# Mutating a nanobody against a DUF4247 protein

The target is a DUF4247 domain-containing protein from Streptosporangiaceae.

Target sequence: MRRLAVCAALLTLVACGPSHEDLVLRSLPELERVARTIGPDASGKRTIAGIEFLDVYRFRDRVYFVTGEAVEGVDPFGYVWSPERPPAHEINGGAASTFEHLRGEWYSWSDFY

Starting nanobody, numbered sequentially rather than by an antibody scheme: EVQLVESGGGLVQAGESLRLSCAASGSLDTMTIMGWYRQPPGKQREGVAAILNNGVTLYAESVKGRFAISKANAKNTVYLQMNSLRPEDTAVYYCKVANPDVAYWGQGTQVTVSS

All structures and binding changes here are computational predictions, not experimental observations.

## Round 1

Q: In the binder's CDR2 loop, Asn54 hydrogen-bonds to target Asp55 and the backbone of target Leu54, while Leu58 rests against target Val74. What does Asn54Ser + Leu58Tyr do?

A: Predicted binding is weaker than for the starting parent, and no reliable complex emerges. Tyrosine may be too bulky for leucine's place, though the mutations aren't tested separately.

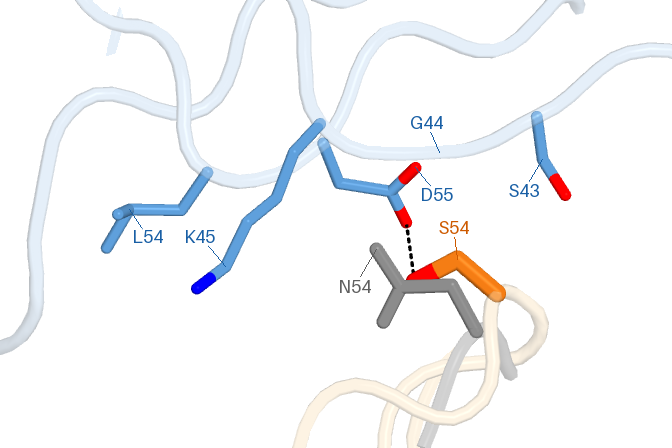
Asn54Ser near target Leu54 and Asp55, with the old side chain gray, the new one orange and target residues blue. In every panel, a dashed line is a polar contact in that particular model; the text counts only contacts that most of the models share.

## Round 2

Q: Binder Tyr59 grazes target Gly73 and Val74. In CDR3, Asp101 forms salt bridges with target Arg60 and Arg62, and Val102 touches target Asn92. How does Tyr59Arg + Asp101Leu + Val102Pro fare?

A: Predicted binding is much weaker, with the nanobody's placement uncertain. Leucine cannot pair with the arginines' positive charges, a plausible contributor.

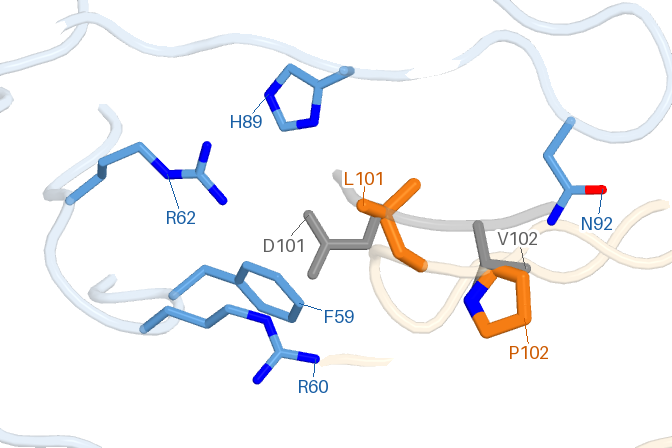
Asp101Leu + Val102Pro laid onto the parent's pose, near target Arg60, Arg62 and Asn92.

## Round 3

Q: What about Ile33Val + Asn54Ser + Asp101Glu? CDR1's Ile33 contacts target Pro76, Asn54 bonds to target Leu54 and Asp55, and Asp101 pairs with both target arginines.

A: Predicted binding is stronger, making this the parent. Ser54 hydrogen-bonds to the same partners and adds contact with target Gly44. Glu101 bridges only to target Arg60, and Val33 has no lasting contact. Compact serine may fit better, but the credit is shared.

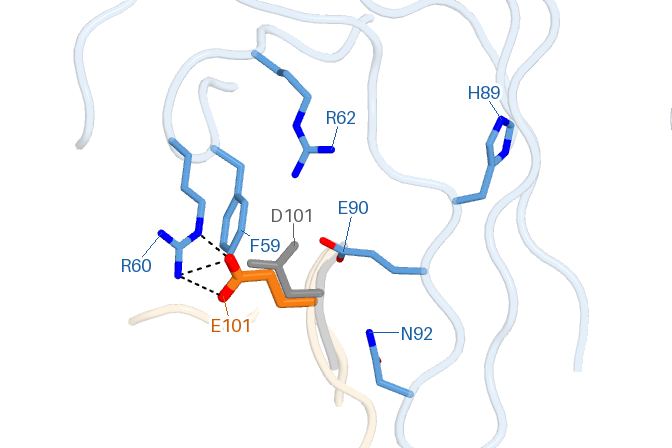
Asp101Glu beside target Phe59, Arg60 and Arg62.

## Round 4

Q: Binder Leu58 now lies against target Glu69 and Val74, which Tyr59 only brushes. What follows from Leu58Gly + Tyr59Val?

A: Weaker predicted binding. Both new residues merely skim the target. Glycine has no side chain, so losing leucine's packing is the likely cost.

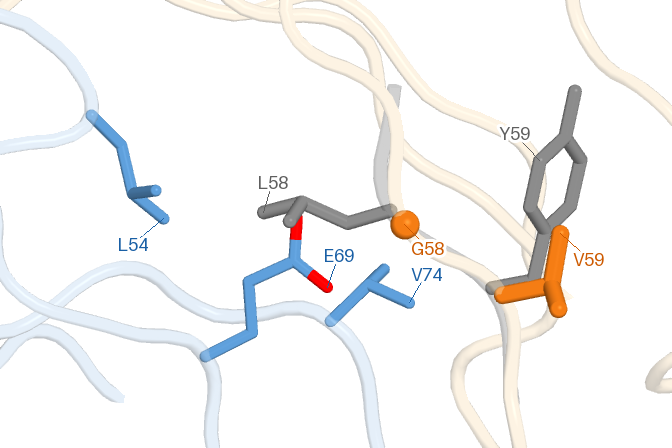
Leu58Gly + Tyr59Val near target Glu69 and Val74.

## Round 5

Q: Binder Leu52 and Val56 meet target Leu54, while Pro100 sits against target Phe59 and Tyr64. What happens with Leu52Tyr + Val56Phe + Pro100Met?

A: Predicted binding becomes far weaker, without a dependable structure. The rings may crowd CDR2, and methionine gives up proline's rigidity.

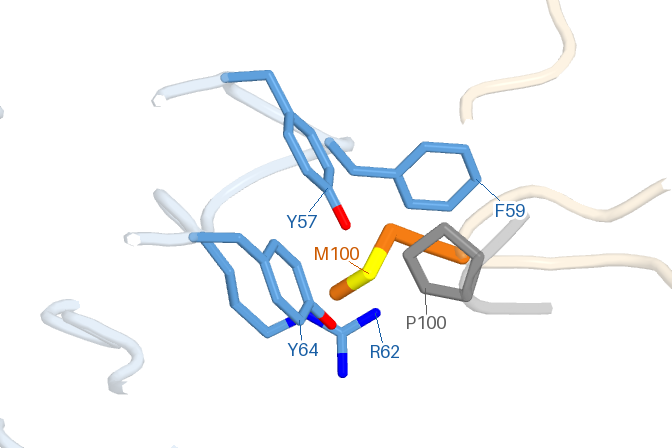
Pro100Met overlaid on the parent's pose, near target Phe59 and Tyr64.

## Round 6

Q: Binder Leu52 touches target Leu54, and Leu58 touches target Glu69 and Val74. How does shortening both, with Leu52Ala + Leu58Val, turn out?

A: Binding is predicted to be much weaker, and the arrangement is unresolved. Shorter side chains probably bury less hydrophobic surface.

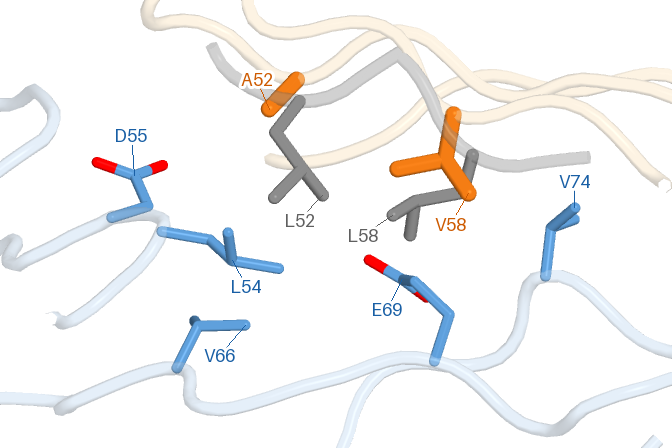
Leu52Ala + Leu58Val with target Leu54, Glu69 and Val74.

## Round 7

Q: Val56Trp + Pro100Arg replaces the valine beside target Leu54 and the proline against target Phe59 and Tyr64. What results?

A: Far weaker predicted binding, with no trustworthy placement. As in round 5, large residues may not fit where compact, nonpolar ones do.

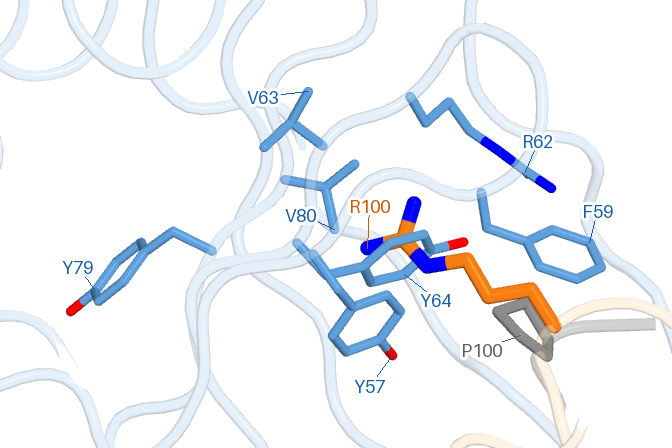
Pro100Arg laid onto the parent's pose, near target Phe59, Arg62 and Tyr64.

## Round 8

Q: Binder Leu52 and Val56 contact target Leu54, and Glu101 pairs with target Arg60. What does Leu52Val + Val56Tyr + Glu101Lys change?

A: Predicted binding is much weaker, and the contacts are unclear. Lysine could repel that arginine, while the other mutations may disturb packing.

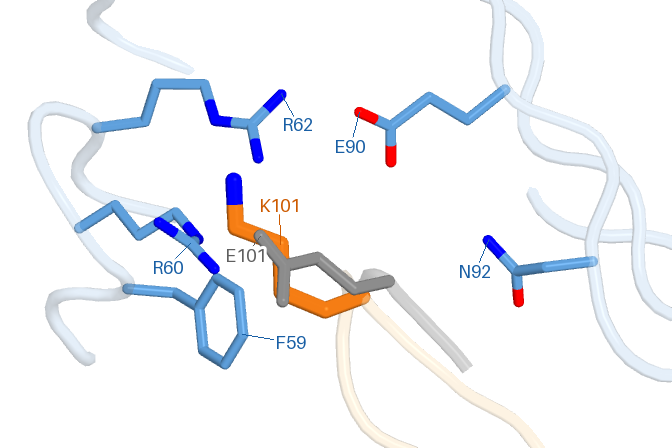
Glu101Lys overlaid on the parent's pose, near target Arg60 and Arg62.

## Round 9

Q: Neither Met34 in CDR1 nor Ala98 in CDR3 consistently touches the target. What comes of Met34Ser + Ala98Ser?

A: Stronger predicted binding, and a new parent. Ser34 still has no steady partner, Ser98 brushes target Tyr113, and binder Ala103 now leans on that ring. A subtle settling of CDR3 might explain the gain.

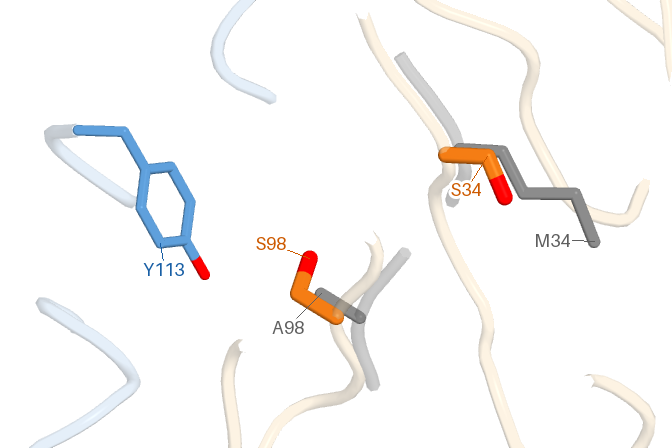
Met34Ser + Ala98Ser with target Tyr113.

## Round 10

Q: Binder Pro100 meets target Phe59 and Tyr64, Glu101 pairs with target Arg60, and Val102 grazes target Asn92 and Ala95. How does Pro100Ile + Glu101Pro + Val102Tyr do?

A: Predicted binding is far weaker, with no convincing complex. Moving the proline removes the negative charge and may reshape the loop.

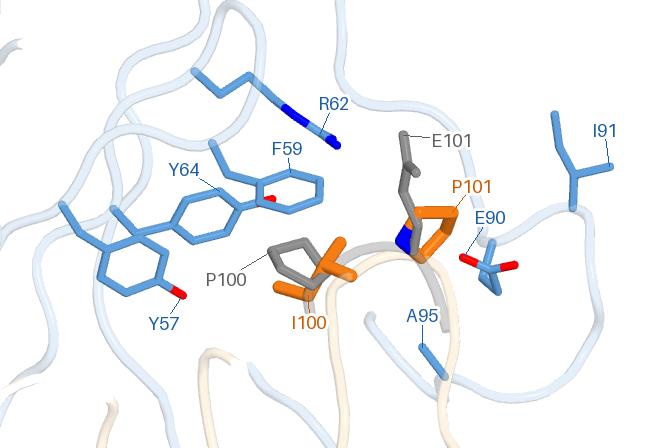
Pro100Ile + Glu101Pro laid onto the parent's pose, near target Phe59, Arg62 and Tyr64.

## Round 11

Q: What about Tyr59Trp + Glu101Arg + Ala103Ser? The old residues respectively skim target Val74, bridge to target Arg60 and touch target Tyr113.

A: Much weaker binding is predicted, and the geometry is uncertain. A positive charge facing arginine is again a suspect.

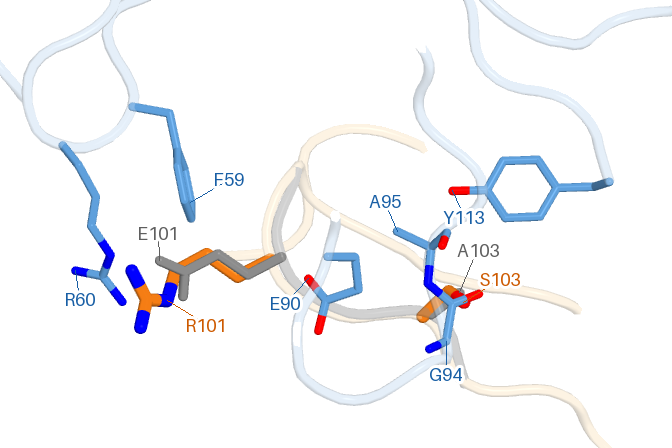
Glu101Arg + Ala103Ser overlaid on the parent's pose, near target Arg60 and Tyr113.

## Round 12

Q: CDR1's Asp29 has no steady partner, and CDR2's Asn53 lightly touches target Ser43 and Asp55. What does Asp29Ser + Asn53Arg bring?

A: Predicted binding is stronger, so this becomes the parent. Arg53 rests on target Ser43, binder Leu58 regains contact with target Glu69, and Ser29 remains unengaged. Added packing may help, as may a more positive binder near target Asp55.

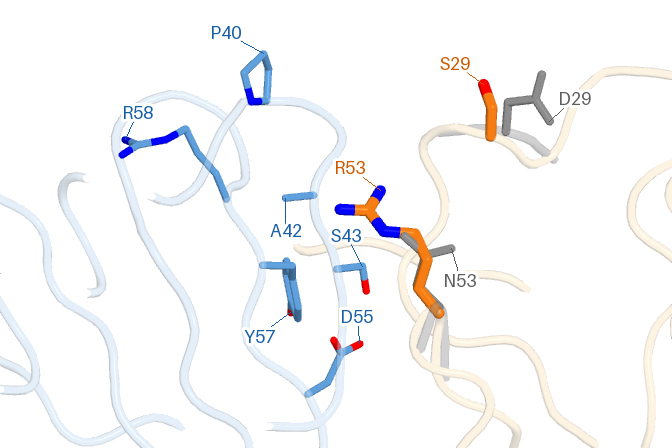
Asp29Ser + Asn53Arg with target Ser43 and Asp55.

## Round 13

Q: Binder Arg53 contacts target Ser43, Ser98 grazes target Tyr113, and Glu101 meets target Phe59 and Arg60. Where does Arg53Lys + Ser98Pro + Glu101Asp lead?

A: To far weaker predicted binding, although Lys53 hydrogen-bonds to target Pro40's backbone and Asp101 bridges to target Arg60 and Arg62. Pro98 loses contact, binder Val56 leaves target Leu54, and binder Ala103 loses a backbone hydrogen bond to target Gly93 and contact with target Gly94. Proline may distort CDR3.

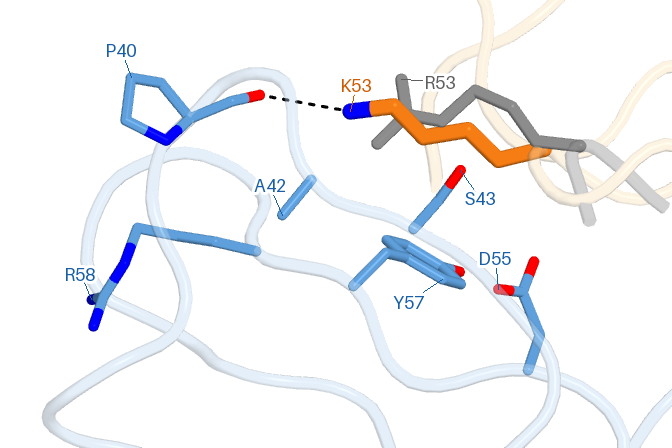
Arg53Lys near target Pro40, Ser43 and Asp55.

## Round 14

Q: Binder Ser54 hydrogen-bonds to target Ser43, Leu54 and Asp55, while Val56 touches target Lys45 and Leu54. How does Ser54Gly + Val56Leu compare?

A: Predicted binding is much weaker. Gly54 bonds only to target Asp55, Leu56 keeps only target Leu54, and binder Ala103 again releases the target glycines. The thinner hydrogen-bond network probably contributes.

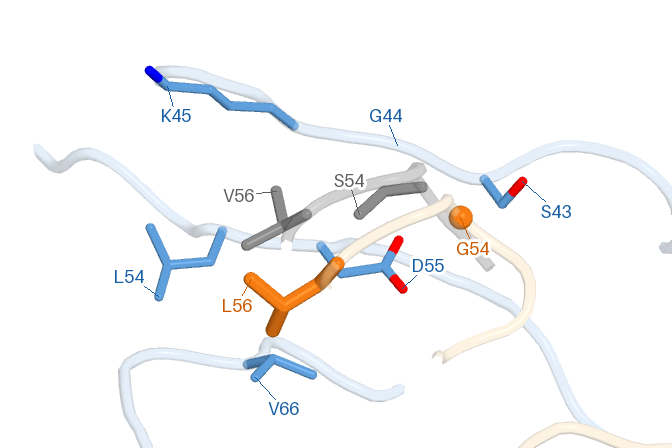
Ser54Gly + Val56Leu beside target Ser43, Lys45, Leu54 and Asp55.

## Round 15

Q: Binder Leu58 spans target Glu69 and Val74, and Ser98 brushes target Tyr113. What is the effect of Leu58Val + Ser98Thr?

A: Far weaker predicted binding, despite a hydrogen bond from Thr98 to target Tyr113. Val58 no longer reaches target Val74, and binder Ala103 loses target Gly93 and Gly94. These losses seem to outweigh the new bond.

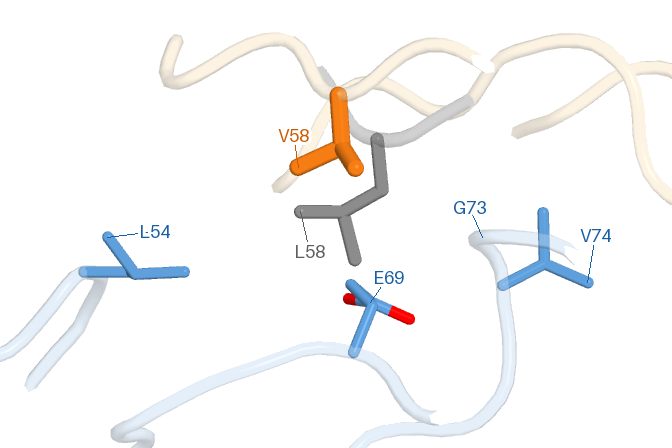
Leu58Val near target Glu69 and Val74.

## Round 16

Q: Binder Arg53 and Ser54 engage the target around Ser43 and Asp55, while Ala103 contacts target Gly93, Gly94 and Tyr113. What does Arg53Tyr + Ser54Tyr + Ala103Val do?

A: It makes predicted binding much weaker. Tyr53 only grazes target Asp55, Tyr54 trades serine's hydrogen bonds for one to target Asp41, and Val103 shifts to target Ala95. Extra bulk probably displaces both loops.

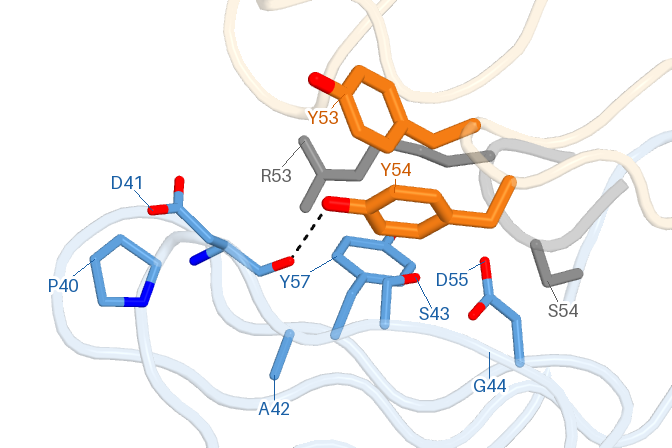
Arg53Tyr + Ser54Tyr with target Asp41, Ser43 and Asp55.

## What the target wants

The best design comes from round 12 and carries Asp29Ser + Ile33Val + Met34Ser + Asn53Arg + Asn54Ser + Ala98Ser + Asp101Glu. Its predicted binding is far stronger than the starting nanobody's, and its interface is confidently modelled.

Final sequence: EVQLVESGGGLVQAGESLRLSCAASGSLSTMTVSGWYRQPPGKQREGVAAILRSGVTLYAESVKGRFAISKANAKNTVYLQMNSLRPEDTAVYYCKVSNPEVAYWGQGTQVTVSS

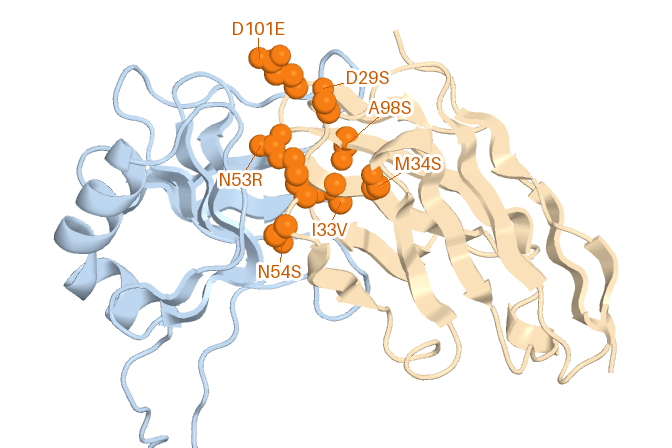
The final complex, with the target pale blue, the binder pale orange and mutated side chains as orange spheres.

Because mutations always come in groups, individual preferences are inferences. In CDR2, the predictions favor a small hydrogen-bonding residue at 54, with Arg53 alongside. They also favor the aliphatic Leu52, Val56 and Leu58 over the patch around target Leu54 and Val74. Every variant that enlarges or shortens any of those three has weaker predicted binding.

In CDR3, they favor compact Pro100 against target Phe59 and Tyr64, an acid at 101 facing target Arg60, serine at 98, and small Ala103 beside target Gly93, Gly94 and Tyr113. Binder Tyr37, Lys96 and Trp105 also contact target Tyr113, but no alternatives are tested.

The predictions argue against bulk at binder positions 54, 56, 100 and 103, and against removing or reversing the charge at 101. They also suggest that a new hydrogen bond is a poor trade when existing packing and backbone contacts are lost.